The target is a DUF234 domain-containing protein from Candidatus Hakubella thermalkaliphila, possibly a single domain of it. Its binding site is mostly helical, with many aromatic and aliphatic side chains and several charged ones.

Target sequence: MKRMVPANESRPEKSKKGLYEIVDHFLRFWFRFVHPYRGTLELGLADAVLEQRVRPAFDQFVSHAFEEGAREHVARLARAGELPFLPERIGGWWERGEEIDVVAVSDAEGTILIGECQWSVKAVGLDVLVDLKRKVQVLGAQERWPRVSYVLFAKAGFTPELRAAAPSEGVRFVEACALKRMEDCGLQ

Starting minibinder, 63 residues: MSEDEESLLIQLFLYKFYGKEGVKEIMREALKKYDDTDDEDEIERNFSLFSQVFFKIFDDYLS

A model of the two together, with the target as the first chain:
Amino acid sequence: MKRMVPANESRPEKSKKGLYEIVDHFLRFWFRFVHPYRGTLELGLADAVLEQRVRPAFDQFVSHAFEEGAREHVARLARAGELPFLPERIGGWWERGEEIDVVAVSDAEGTILIGECQWSVKAVGLDVLVDLKRKVQVLGAQERWPRVSYVLFAKAGFTPELRAAAPSEGVRFVEACALKRMEDCGLQ
Amino acid sequence: MSEDEESLLIQLFLYKFYGKEGVKEIMREALKKYDDTDDEDEIERNFSLFSQVFFKIFDDYLS
Repeated sequence: MKRMVPANESRPEKSKKGLYEIVDHFLRFWFRFVHPYRGTLELGLADAVLEQRVRPAFDQFVSHAFEEGAREHVARLARAGELPFLPERIGGWWERGEEIDVVAVSDAEGTILIGECQWSVKAVGLDVLVDLKRKVQVLGAQERWPRVSYVLFAKAGFTPELRAAAPSEGVRFVEACALKRMEDCGLQ
Repeated sequence: MSEDEESLLIQLFLYKFYGKEGVKEIMREALKKYDDTDDEDEIERNFSLFSQVFFKIFDDYLS
């Protein structure tokens, strides 16, 4: 068995946090896709449950997980000293009907990192960056954090037009496959 | 690691890092937290139900 036993973890505090997070995500999947269809699954009709209930809803379920994975990716970069500033807060932002998936700020440095996640079969285009810049203006973020940078997270990559624009726009690109490599990120 | 959005990443972690037996241990702890049960037959049945959905969708998704 691979090493993961809650009761005998050599670093209990760190292990406890990782285990609780894993348990919470297991329960979310369980109550979303397994428990409601328990009777059907017990009849041996798993293929019907999978095709009729799980697959149609799975992209939405994963898109929410993708947003949190993106925030954790930013947190990991910060802990590794790979961001141009040290964020004091990382999360999302909801205000006046606008929604920003990833926000990392430092009041001390006057800096904000703003990001958007796209869990879609379509590559992320320049329109997504333009819309993100619009949200920054509407929310007035640059008044409090004059140094603004951007990050885009994508399932299906980025269009050539966006990639060509990125060097002059200060935009970081992260593909979903990069998030898969979080398996060693200290969660033991 | 953390919330619903890390579910895909966490479950990659579960599947590739802990294997089937490790996932079963985590499921036992999760069901004890929610159902407060130590009925091994019930835990095994619930793991079977979980396995019918979880491993299929994630194997397909990661292929």

All structures here are computed, and every gain or loss in binding is a prediction rather than a measurement. Each trial alters the best design so far, called the parent.

## Trial 1: L8F, L14V and Y34Q

In the binder, loop residue L8 touches target V62, L14 in helix 1 touches target I22, and Y34 in helix 2 lies against target L27 and F31. What happens when L8F, L14V and Y34Q come together?

Result: The modelled interaction gets much stronger, and this design becomes the parent. The binder shifts, with F8 against target F58, F61 and V62, V14 against target F26, and Q34 keeping the tyrosine's partners. The ring at position 8 may fill a hydrophobic patch better, but no single change can take the credit.

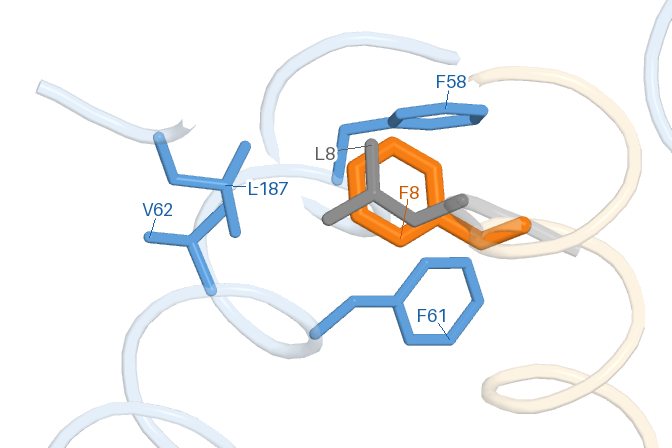
L8F near target F58, F61, V62 and L187, with the old side chain gray, the new one orange and target residues blue. Only one of the repeated predictions is pictured each time, with dashes for its possible hydrogen bonds; only those that persist from model to model count as bonds in the text.

## Trial 2: E6I

The binder's loop residue E6 rests against target H25. How does the hydrophobic change E6I fare?

Result: The modelled interaction is much weaker. I6 meets target L179, the binder moves, and its D4 loses salt bridges to target R28 and R32. The new hydrophobic contact probably cannot repay those losses.

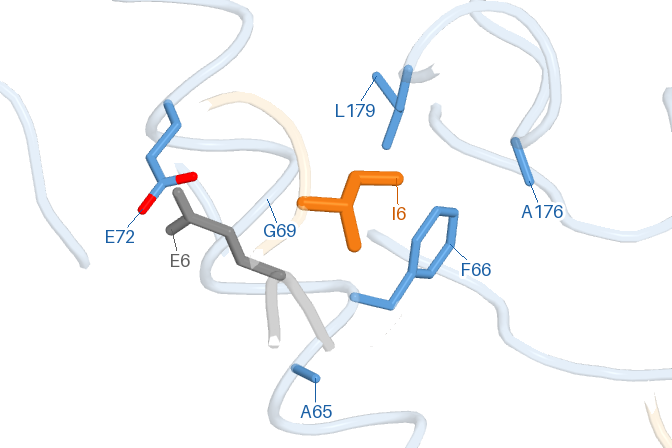
E6I with target A65, F66, G69, E72, A176 and L179.

## Trial 3: K56R

K56, in binder helix 3, forms a salt bridge with target D47 and touches L50. Does K56R, which keeps the charge, make a difference?

Result: It weakens the modelled interaction. Arginine keeps both partners while the binder shifts, so the contacts do not explain the loss.

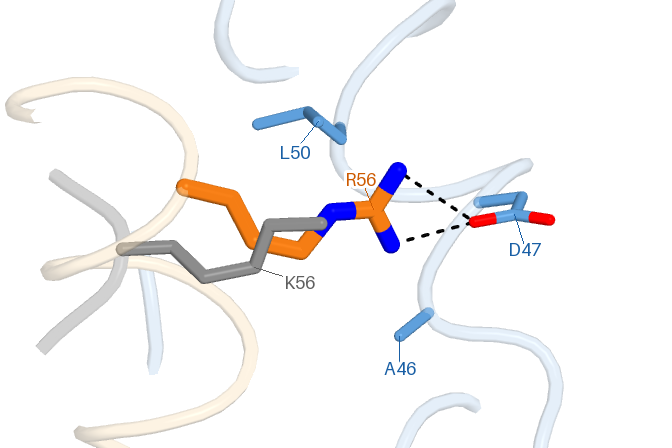
K56R beside target A46, D47 and L50.

## Trial 4: Y61A

Near the end of binder helix 3, Y61 touches target F58, V62 and L187 and hydrogen-bonds to D59. What follows when Y61A removes the ring?

Result: The modelled interaction is about the same, and the parent stays. A61 only grazes target W119, so the tyrosine apparently adds little overall despite its contacts.

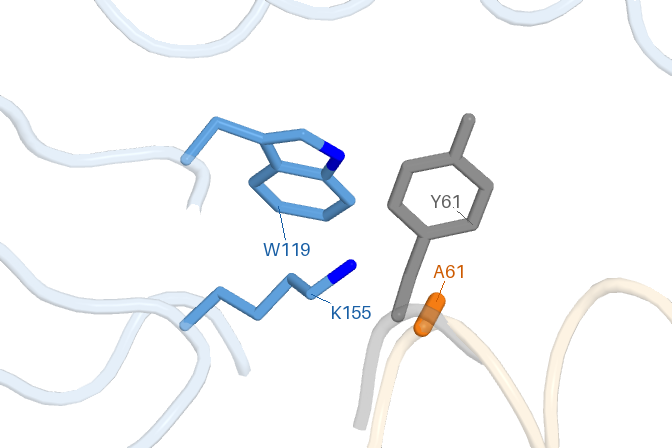
Y61A with target W119 and K155.

## Trial 5: Q11R

Q11, in binder helix 1, hydrogen-bonds to the backbone of target H25 and lies against F26 and F29. What does Q11R do?

Result: The modelled interaction gets far weaker. R11 pairs with target E21 and E72 instead, and the repositioned binder loses its D4 salt bridges. The new charge pairs seem a poor exchange for these and for contact with the target's aromatic rings.

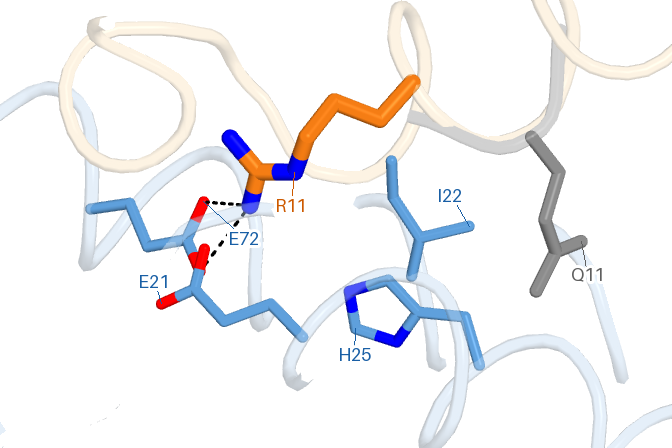
Q11R among target E21, I22, H25 and E72.

## Trial 6: F8H, A30E and N46T

Binder F8 touches target F58, F61 and V62, while A30 in helix 2 touches target L27. N46 in helix 3 meets target W30 and hydrogen-bonds to R38. How do F8H, A30E and N46T fare together?

Result: The modelled interaction weakens greatly, and the binder cannot be placed reliably. Putting polar groups against hydrophobic surfaces is a plausible cause, though the three effects cannot be separated.

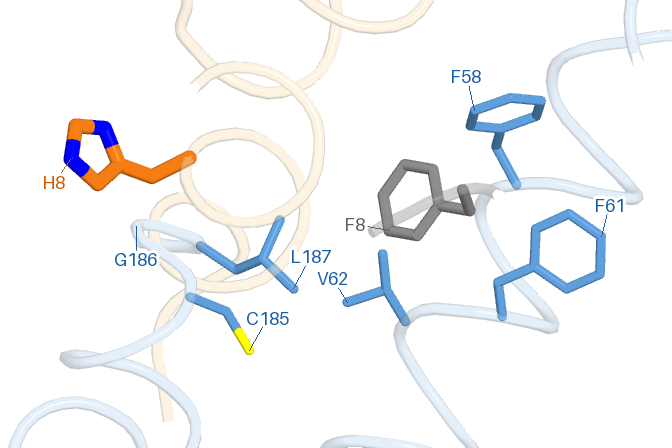
F8H overlaid on the parent's pose, near target F58, F61, V62 and L187.

## Trial 7: Q34M

Q34, in binder helix 2, lies against target L27 and F31. What comes of the less polar Q34M?

Result: The modelled interaction holds about level, and the change is not kept. Methionine adds contact with target W30, to no evident benefit.

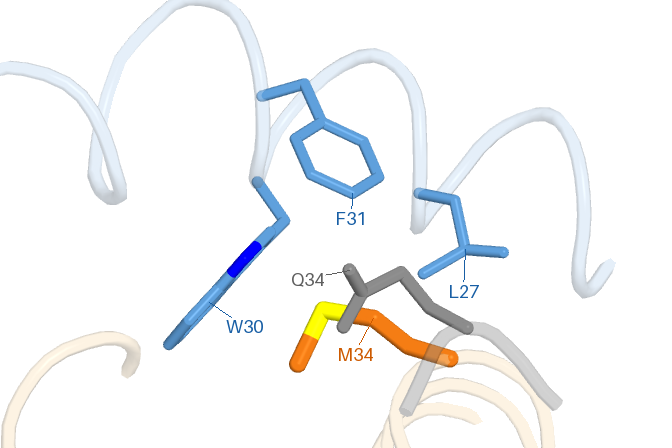
Q34M beside target L27, W30 and F31.

## Trial 8: F13Y

F13, in binder helix 1, has no consistent contact with the target. Does adding a hydroxyl through F13Y matter?

Result: The modelled interaction is essentially unchanged, so F13 stays. Y13 reaches target M182 and L187, but these contacts appear to count for little.

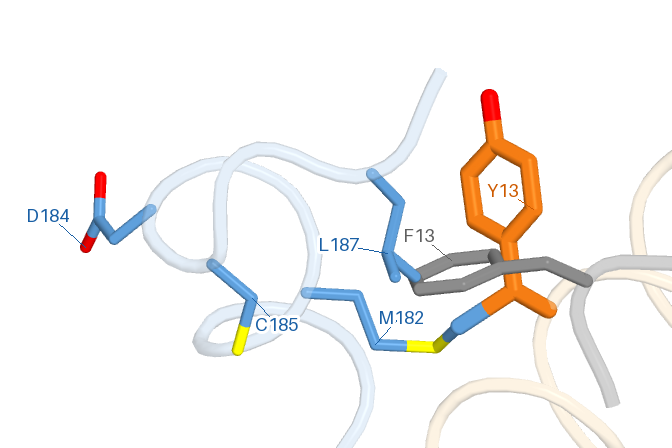
F13Y with target M182, D184, C185 and L187.

## Trial 9: Q11P

Binder Q11 still touches target F26 and F29 and hydrogen-bonds to the H25 backbone. What happens with Q11P, whose side chain cannot make that bond?

Result: The modelled interaction gets stronger, and P11 joins the parent. Proline sits against target H25 and F26. As the binder shifts, its S7 hydrogen-bonds to the backbone of target L179 and its F8 gains target A65 and F66. Proline is often tolerated at the start of a helix and may steer the preceding loop into a better position. Binder D4 again loses its bridges to target R28 and R32, so they seem dispensable in this arrangement.

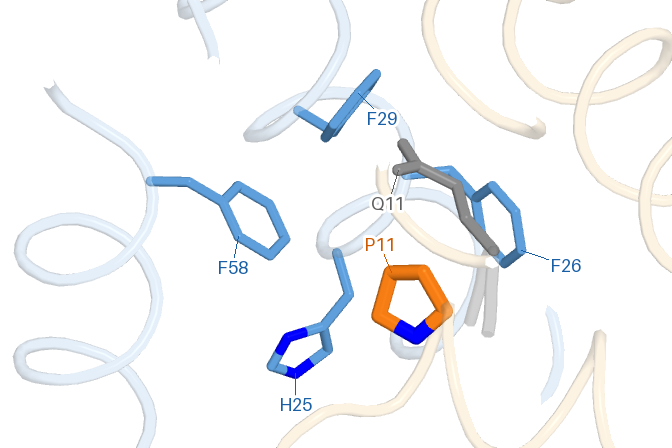
Q11P near target H25, F26, F29 and F58.

## Trial 10: I57K

I57, in binder helix 3, nestles among target F29, L50, V54, R55 and F58. What is the effect of I57K?

Result: The modelled interaction becomes much weaker, with no dependable placement of the binder. Lysine would probably bury a charge in a largely hydrophobic pocket, beside the like-charged target R55.

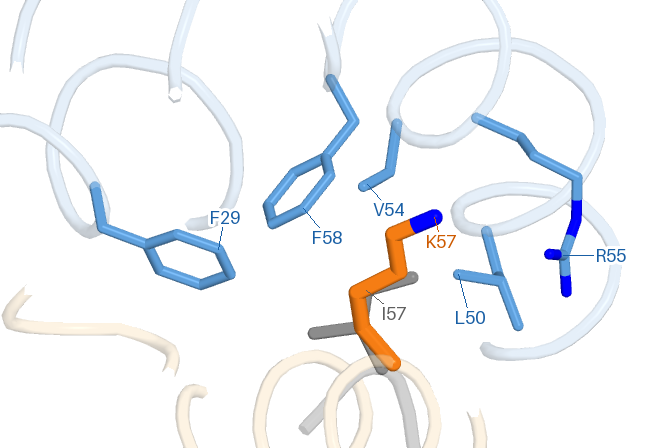
I57K with target F29, L50, V54, R55 and F58.

## Trial 11: F8R

In the binder's loop, F8 now contacts target V62, A65, F66, W119 and L179. How does F8R compare?

Result: The modelled interaction weakens. R8 only brushes target A178 and L179, and binder S7 loses its hydrogen bond to target L179. A charged side chain seems ill suited to the hydrophobic pocket the ring occupied.

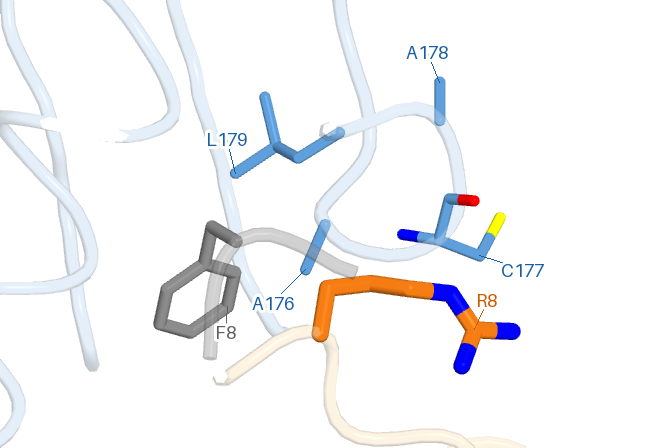
F8R near target A176, C177, A178 and L179.

## Trial 12: F8Y, P11M and L49M

Binder F8 occupies that same pocket, P11 touches target H25 and F26, and L49 in helix 3 lies along target R38, L41 and E42. What do F8Y, P11M and L49M do together?

Result: They make the modelled interaction weaker. Both methionines keep the earlier partners, and M11 adds target F29. Y8, however, sits against target F58, F61 and V62, and binder S7 trades its bond to target L179 for one to H25. This resembles the arrangement before proline arrived, so its removal may be responsible, but the trial does not isolate it.

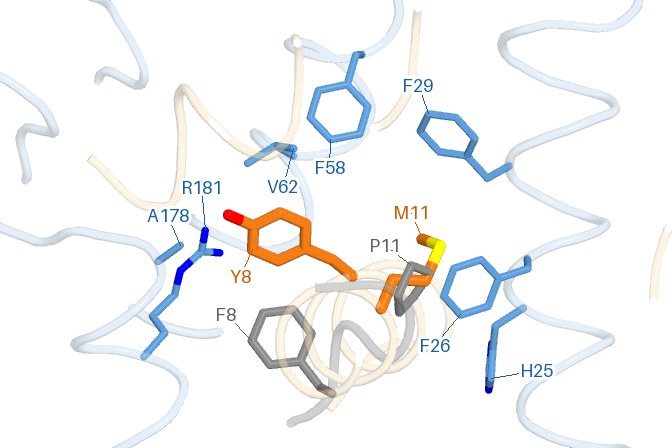
F8Y and P11M with target H25, F26, F29, F58 and V62.

## Trial 13: F8M

The ring of binder F8 spans target V62, A65, F66, W119 and L179. What happens when F8M puts a flexible hydrophobic chain there?

Result: A weaker modelled interaction follows. M8 keeps only target F66 and adds F153, while binder S7 loses its bond to target L179. The ring's shape appears to matter as well as its hydrophobicity.

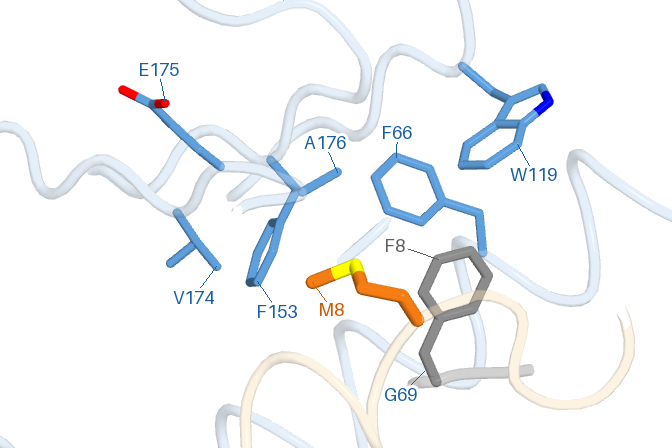
F8M among target F66, G69, W119, F153 and A176.

## Trial 14: G22R

G22, in binder helix 2, makes no lasting contact with the target. Does G22R have any effect?

Result: The modelled interaction gets much weaker. R22 finds no regular partner either, yet the binder shifts, its F8 leaves target V62 and W119, and its S7 loses the bond to target L179. The effect seems indirect, perhaps arising from how the binder's own helices fit together.

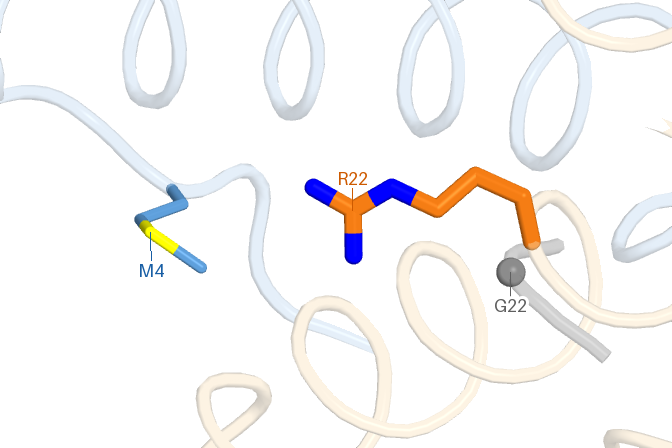
G22R with target M4.

## Trial 15: M27Y, Q52T and F54V

M27, in binder helix 2, touches target F26 and W30. In helix 3, Q52 touches target A46, and F54 meets target F26 and F29. What comes of combining M27Y, Q52T and F54V?

Result: The modelled interaction is far weaker, and no trustworthy bound arrangement emerges. Tyrosine may crowd the target's rings, valine may leave a gap, and both threonine and valine are less at home in helices. Which matters most is unresolved.

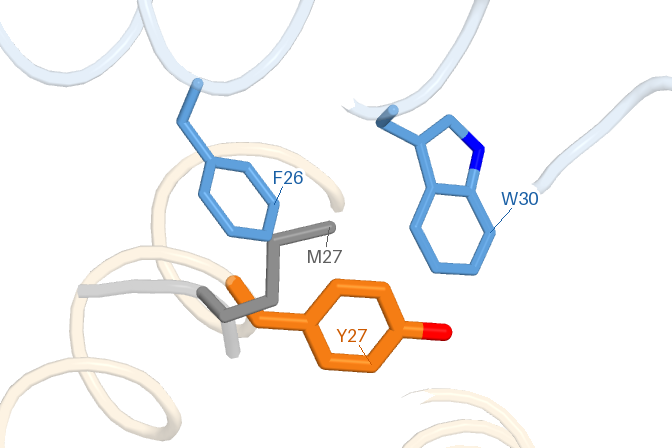
M27Y beside target F26 and W30.

## Trial 16: F54W

Binder F54 lies against the rings of target F26 and F29. How does the larger aromatic of F54W fare?

Result: The modelled interaction weakens sharply. Tryptophan keeps both partners, so the contacts alone give no explanation. The binder does shift, which suggests that the larger ring fits poorly.

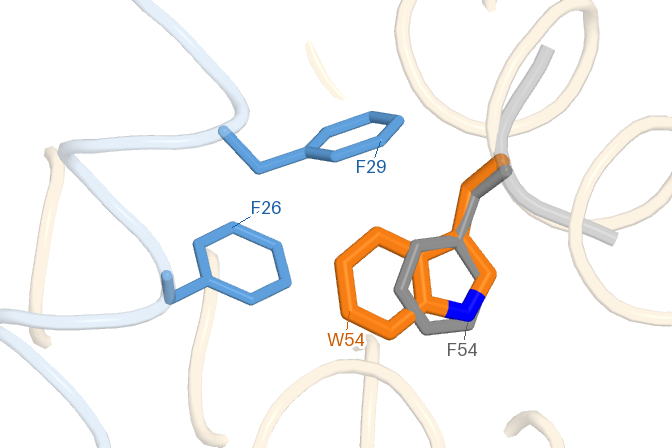
F54W beside target F26 and F29.

## The best design and what the target wants

The best design comes from trial 9 and carries L8F, Q11P, L14V and Y34Q. Its modelled interaction is much stronger than that of the starting binder.

Final sequence: MSEDEESFLIPLFVYKFYGKEGVKEIMREALKKQDDTDDEDEIERNFSLFSQVFFKIFDDYLS

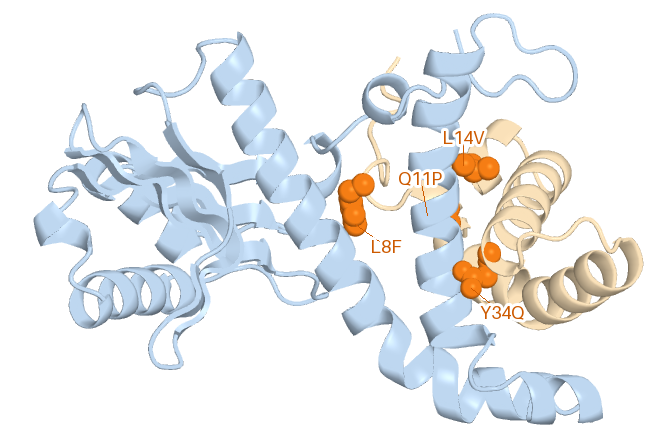
The whole final complex, with the target pale blue, the binder pale orange and side chains that differ from the start as orange spheres.

The predictions favor a hydrophobic binder face over target F26, F29, W30 and F58. Binder F54 and I57 appear central, calling for a phenylalanine-sized ring and an uncharged aliphatic side chain. Binder M27, F50, V53 and F58 share this face, though none is tested alone. Near the binder's N-terminus, the predictions favor phenylalanine at position 8, in the pocket around target V62, F66 and W119, and proline at position 11, against target H25 and F26. Binder positions 13, 34 and 61 tolerate the changes tried.

The predictions argue against positive charge at binder positions 8, 11, 22 and 57, extra bulk at 54, isoleucine for E6 and arginine for K56. Overall, they seem to favor a close fit on the target's hydrophobic patches over simply adding contacts or salt bridges.